# Fitting a minibinder around a loop phenylalanine

A phenylalanine in a loop of our target, a DUF551 domain-containing protein from Novosphingobium sp. ES2-1, meets both the second and third helices of a 94-residue minibinder. All structures here are computed rather than measured, as is every verdict on whether binding rises, falls or holds.

Target: MTTDWKPISTAPKNEAGEFLGPTILIYYQADGLPWPAYWGPSSDSRIDGAWMCADDDAGEFRTEDVTHWMPLPPAPTPQEARHD

Starting binder: SRRIARESARLAEELAEKARGAPLEDKVVRNIVKLLRDALDALLRYQREGDVPGLEHAGKNVQDIYDHYRDTPPQAPFAPLAEAVLELTREVLQ

This is the structural model for those sequences.
């Protein structure tokens, strides 16, 4: 799961009845980096939707540069108290 | 023509004020603010350049998110502003 990149064409977008998609990890080849993102409405009148950055700006990734996806990895386990 | 610019500027100031107090960690709230800003910008582009497709697109996005979330607590403070933006958009496009 955490290392199994899938083609972006198989990524979940918006579920039935939802305006925005679930947050996933996308691979953005223009940066060479993964990013948390979700499907949302595009500001570009020529396309119906775009991958949106899961940060405070809801910035849009360029469609041609989003190539793969995977589920977000689970949150890290908090460090356990040590016992000696 | 000038009225569009004045009304858009007034609504943009109202949006900025509401956004300062808004829970922007909520992705729906972030998208409401973004889409309202897009529509206000599209109204100005329409006034300057006659960009009908851009205004129709931005208006559709505001209508869609308003229809999904107008009664949801984090979004409710934006509902009157969305209604005002949609009304101005419809007026202009008729």

That phenylalanine is Phe19. Each variant replaces binder residues in the best design so far and is compared with it.

## 1. p.Lys27Val, p.Asp64Tyr and p.Ile65Tyr

Lys27, in helix 2, rests against target Leu20 and Tyr38 and hydrogen-bonds to the target's Gly21 backbone. In helix 3, Asp64 grazes target Phe19 and Ile65 leans on it. Do these replacements make the binder stick better?

Prediction: No, binding gets much worse.

No reliable binding arrangement emerges. Valine lacks lysine's reach and the tyrosines may crowd Phe19, but their effects cannot be separated.

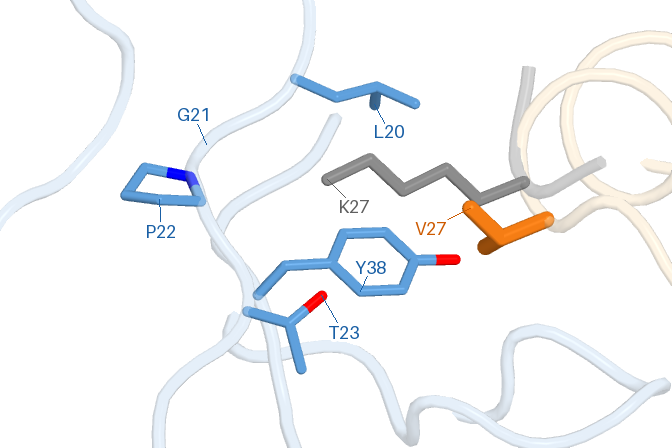
p.Lys27Val overlaid on the earlier pose near target Leu20, Gly21 and Tyr38, with the old side chain gray, the new one orange and target residues blue. In every panel, a dashed line is a polar contact in that particular model; the description keeps to bonds found in a majority of the models.

## 2. p.Asn61Ala

Asn61, in helix 3, hydrogen-bonds to the backbone of target Ser42. Does an alanine variant outperform the best design so far?

Prediction: No, it underperforms.

Ala61 makes no lasting contact, probably because a methyl group cannot supply the amide's hydrogen bond.

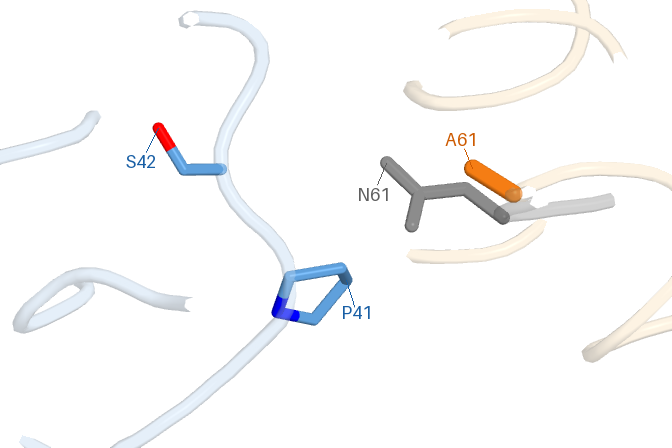
p.Asn61Ala beside target Pro41 and Ser42.

## 3. p.Lys27Tyr, p.His57Phe and p.Ile65Ser

Lys27 meets target Leu20, Gly21 and Tyr38, and Ile65 meets Phe19. His57, in helix 3, lies against target Asp44 and Ser45 and hydrogen-bonds to the Ser42 and Asp44 backbones. Is binding improved, impaired or maintained?

Prediction: Likely impaired, severely.

The binder finds no convincing placement. Phenylalanine lacks histidine's hydrogen-bonding nitrogens, though either companion replacement could also be responsible.

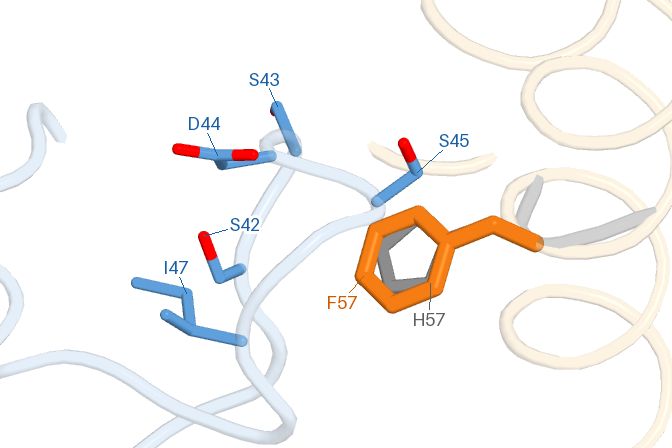
p.His57Phe overlaid on the earlier pose near target Ser42, Asp44 and Ser45.

## 4. p.Lys34Arg, p.Asp64Asn and p.Ile65Arg

Lys34, in helix 2, contacts target Met52 and Ala58 and forms a salt bridge with Glu60. Asp64 and Ile65 border target Phe19. Will this variant gain or lose affinity?

Prediction: Likely to lose a great deal.

Its docking is uncertain. Arg34 preserves the charge, while Arg65 introduces one at a hydrophobic contact; neither is tested alone.

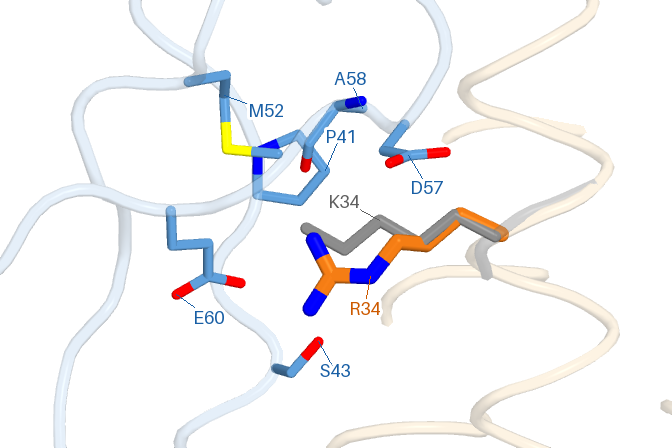
p.Lys34Arg overlaid on the earlier pose near target Met52, Ala58 and Glu60.

## 5. p.Asn31Thr and p.Glu49Asp

In helix 2, Asn31 touches target Leu20 and hydrogen-bonds to Tyr38, while Glu49 has no regular partner on the target. Is binding unchanged?

Prediction: No, it goes up, and both replacements carry forward.

Thr31 keeps those interactions and adds target Met52, although binder Leu35 loses Phe19 and Asp38 loses its Ser43 bond. Threonine's hydroxyl and methyl plausibly suit this partly polar, partly greasy spot, but Asp49, still making no contact, may contribute.

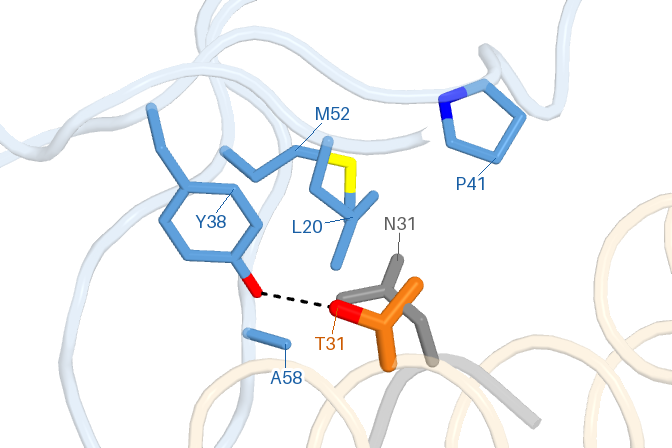
p.Asn31Thr among target Leu20, Tyr38 and Met52.

## 6. p.Lys34Asp

Lys34 lies along target Met52 and Ala58 and pairs with Glu60. Does aspartate give a tighter hold?

Prediction: No, binding worsens.

Asp34 loses those contacts, and binder Thr31 loses its bond to target Tyr38. A short, negative side chain presumably fits poorly near Glu60's like charge.

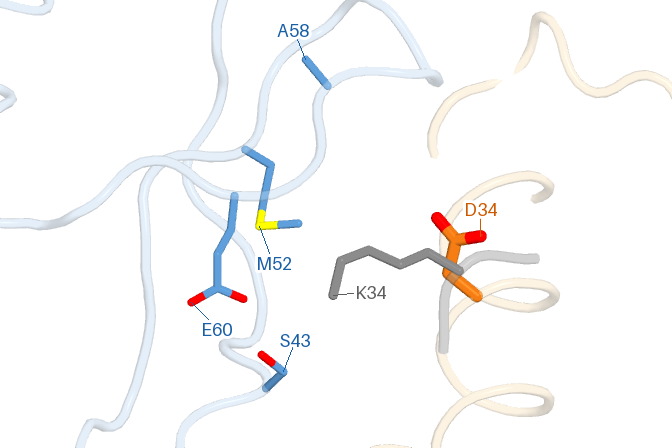
p.Lys34Asp near target Met52, Ala58 and Glu60.

## 7. p.Lys27His

Lys27 spans target Leu20, Tyr38 and the Gly21 backbone. Is it fair to say histidine performs better?

Prediction: No, it falls far behind.

His27 touches Tyr38 and forms a backbone hydrogen bond with it, but gives up Leu20 and Gly21. The compact ring probably cannot match lysine's flexible reach.

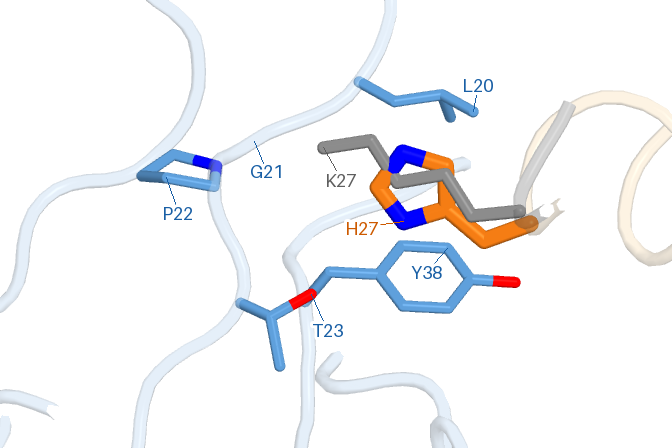
p.Lys27His near target Leu20, Gly21 and Tyr38.

## 8. p.Asp26Pro

Asp26 begins helix 2 without consistently touching the target. Does proline improve, impair or maintain binding?

Prediction: Likely improves it, so Pro26 stays.

Pro26 makes no contact either, but binder Lys27 gains a hydrogen bond to target Thr23, and Thr31 and Ile32 reach Phe19 as Asp64 leaves it. Proline often suits a helix's first turn and may steady this one.

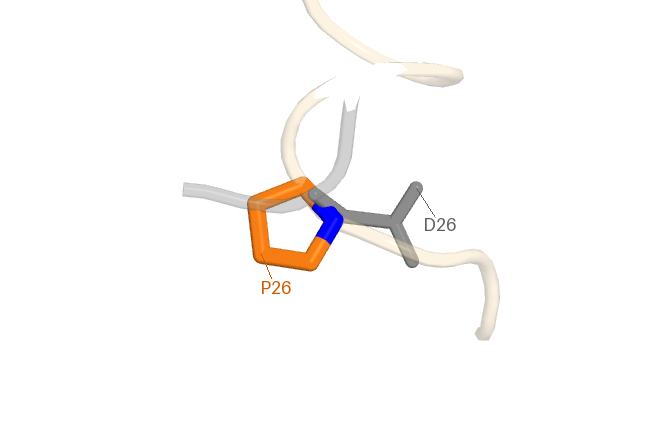
p.Asp26Pro, with no target residue close enough to draw.

## 9. p.Glu25Asp, p.Gln75Phe and p.Phe78Leu

Glu25 sits in the loop before helix 2, Gln75 and Phe78 in helix 4; none engages the target. Should affinity rise or fall?

Prediction: Likely to rise, and all three are kept.

The new residues also stay off the interface, while binder Thr31's contact with target Met52 reappears. That hardly explains the gain, which may come from within the binder.

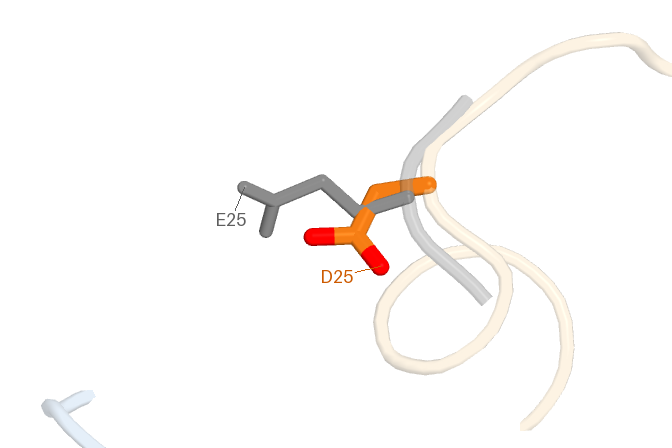
p.Glu25Asp, with no target residue nearby.

## 10. p.Pro53Gly, p.Gln63Glu and p.Ile65Ala

Along helix 3, Pro53 brushes target Ser45, Gln63 has no stable target contact and Ile65 meets Phe19. Does binding stay the same?

Prediction: No, it goes down.

Ala65 still touches Phe19, Gly53 and Glu63 make no contact, and binder Lys34 and Asp38 lose hydrogen bonds to target Ser43. Glycine might loosen the helix, but the cause is unresolved.

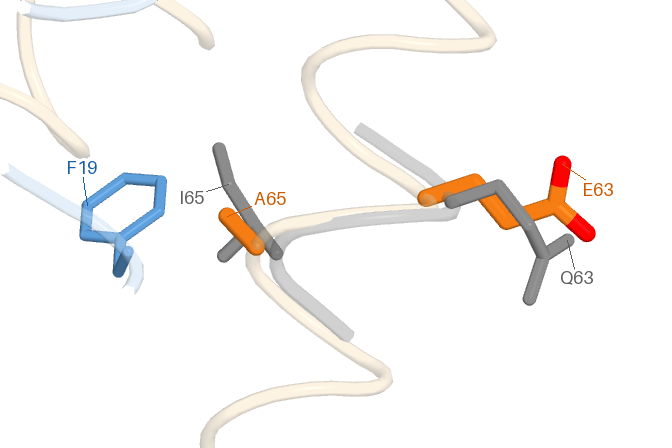
p.Ile65Ala and p.Gln63Glu with target Phe19.

## 11. p.Ile65Ala and p.Ala79Val

Ile65 contacts target Phe19; Ala79, in helix 4, is off the interface. Does this pair help the binder stick?

Prediction: No, binding weakens.

Ala65 retains Phe19 and binder Asn61 gains target Pro41, but the Ser43 bonds disappear. Val79 makes no target contact, though its branched side chain could strain the helix.

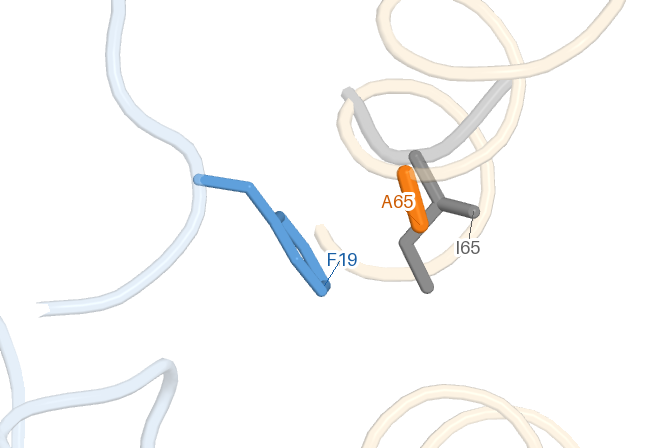
p.Ile65Ala beside target Phe19.

## 12. p.Ser8Thr and p.Leu44Ala

Neither Ser8 in helix 1 nor Leu44 in helix 2 holds the target. Does this variant beat the best design so far?

Prediction: No, it does worse.

Both positions remain out of contact, yet binder Val28, Thr31 and Ile32 all lose target Phe19. Removing leucine's bulk may shift helix 2, though Thr8 could also matter.

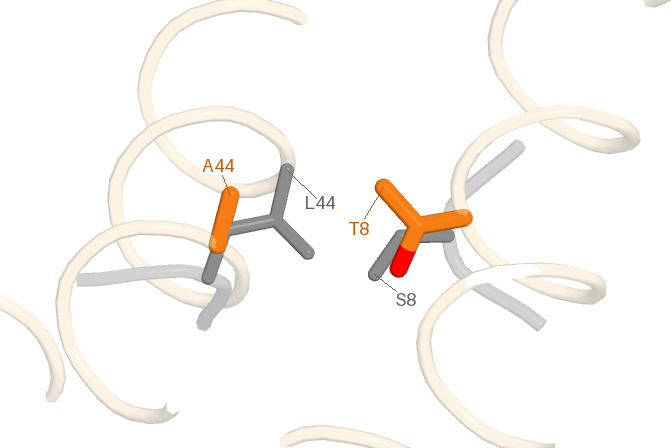
p.Ser8Thr and p.Leu44Ala, with no target residue in range.

## 13. p.Pro53Gly, p.Ile65Ala and p.Tyr66Phe

Pro53 skims target Ser45 and Ile65 rests on Phe19, while neighboring Tyr66 has no steady target partner. Is binding helped, harmed or preserved?

Prediction: Likely harmed.

Ala65 keeps Phe19, Gly53 and Phe66 make no contact, and the Ser43 bonds vanish again. The contacts single out no culprit.

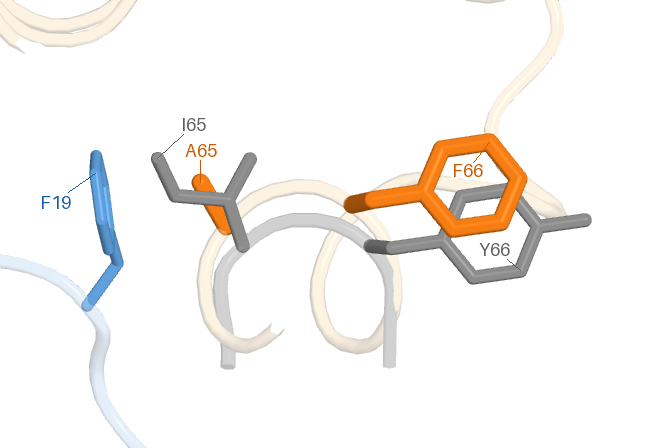
p.Ile65Ala and p.Tyr66Phe with target Phe19.

## 14. p.Lys27Thr, p.Lys34Gly and p.Pro53His

Lys27 holds target Leu20, Gly21 and Tyr38; Lys34 holds Ser43, Met52, Ala58 and Glu60; Pro53 just reaches Ser45. Is affinity gained or lost?

Prediction: Likely lost, by a wide margin.

No dependable complex is modelled. Removing both lysines is a plausible cause, since replacing either alone has already hurt the prediction.

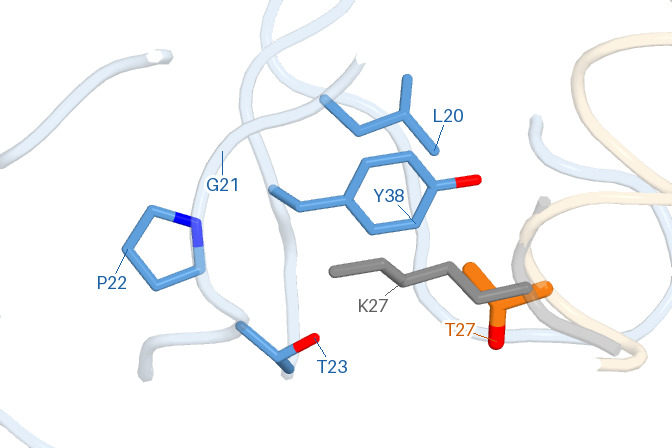
p.Lys27Thr overlaid on the earlier pose near target Leu20, Gly21 and Tyr38.

## 15. p.Ile65Ala

Ile65 sits against target Phe19. Does alanine alone leave binding unchanged?

Prediction: Yes, roughly; the best design so far keeps Ile65.

Ala65 still reaches Phe19, and binder Asn61 gains target Pro41. The Ser43 bonds are lost here too, apparently at little cost. The declines in variants 10, 11 and 13 therefore probably involve the accompanying replacements.

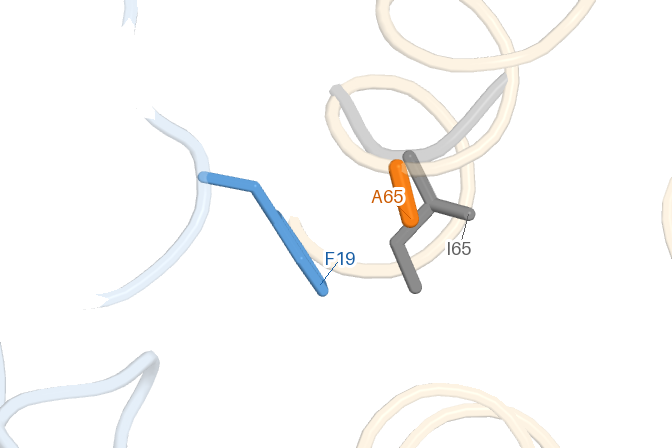
p.Ile65Ala next to target Phe19.

## 16. p.Ile32Leu, p.His57Phe and p.Tyr69Pro

Ile32 in helix 2 and Tyr69 in helix 3 both touch target Phe19, while His57 hydrogen-bonds to the Ser42 and Asp44 backbones. Does this combination stick better?

Prediction: No, far worse.

The binding geometry becomes uncertain. Phe57 cannot make histidine's bonds, and Pro69 removes an aromatic ring and may disrupt its helix, but no replacement is isolated.

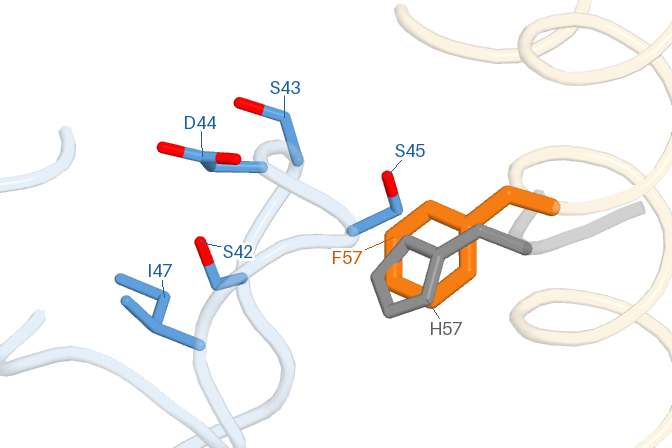
p.His57Phe near target Ser42, Asp44 and Ser45.

## What the target asks of a binder

Variant 9 is the overall best, with a confidently modelled interface and predicted binding far better than at the start. It carries p.Glu25Asp, p.Asp26Pro, p.Asn31Thr, p.Glu49Asp, p.Gln75Phe and p.Phe78Leu.

Final binder: SRRIARESARLAEELAEKARGAPLDPKVVRTIVKLLRDALDALLRYQRDGDVPGLEHAGKNVQDIYDHYRDTPPFAPLAPLAEAVLELTREVLQ

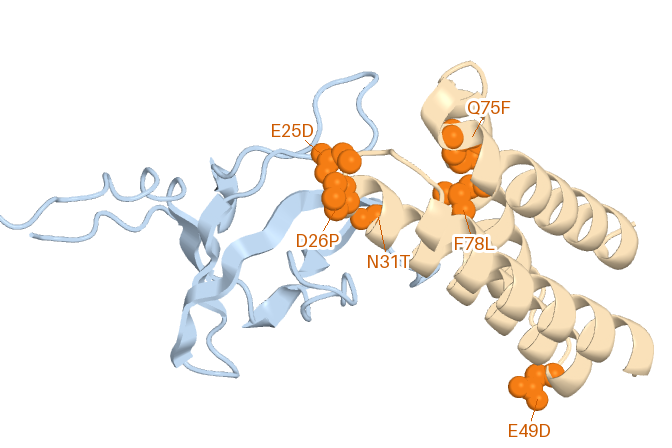
The final complex, with the target pale blue, the binder pale orange and side chains that differ from the start as orange spheres.

The predictions favor surrounding target Phe19 with hydrophobic and ring surfaces, here from binder Val28, Thr31, Ile32, Leu35, Ile65, His68 and Tyr69. Position 65 tolerates alanine.

Around that patch, they favor long, positive side chains: binder Lys27 for target Leu20, Gly21 and Tyr38, and binder Lys34 for Met52 and Glu60. Small, polar Thr31 suits target Tyr38, and Pro26 helps without touching the target. Binder Asn61 and His57 supply hydrogen bonds to the backbone around target Ser42, though only Asn61 is tested alone.

They argue against histidine at binder position 27, aspartate at 34 and alanine at 61, and against assuming that replacements away from the interface are harmless.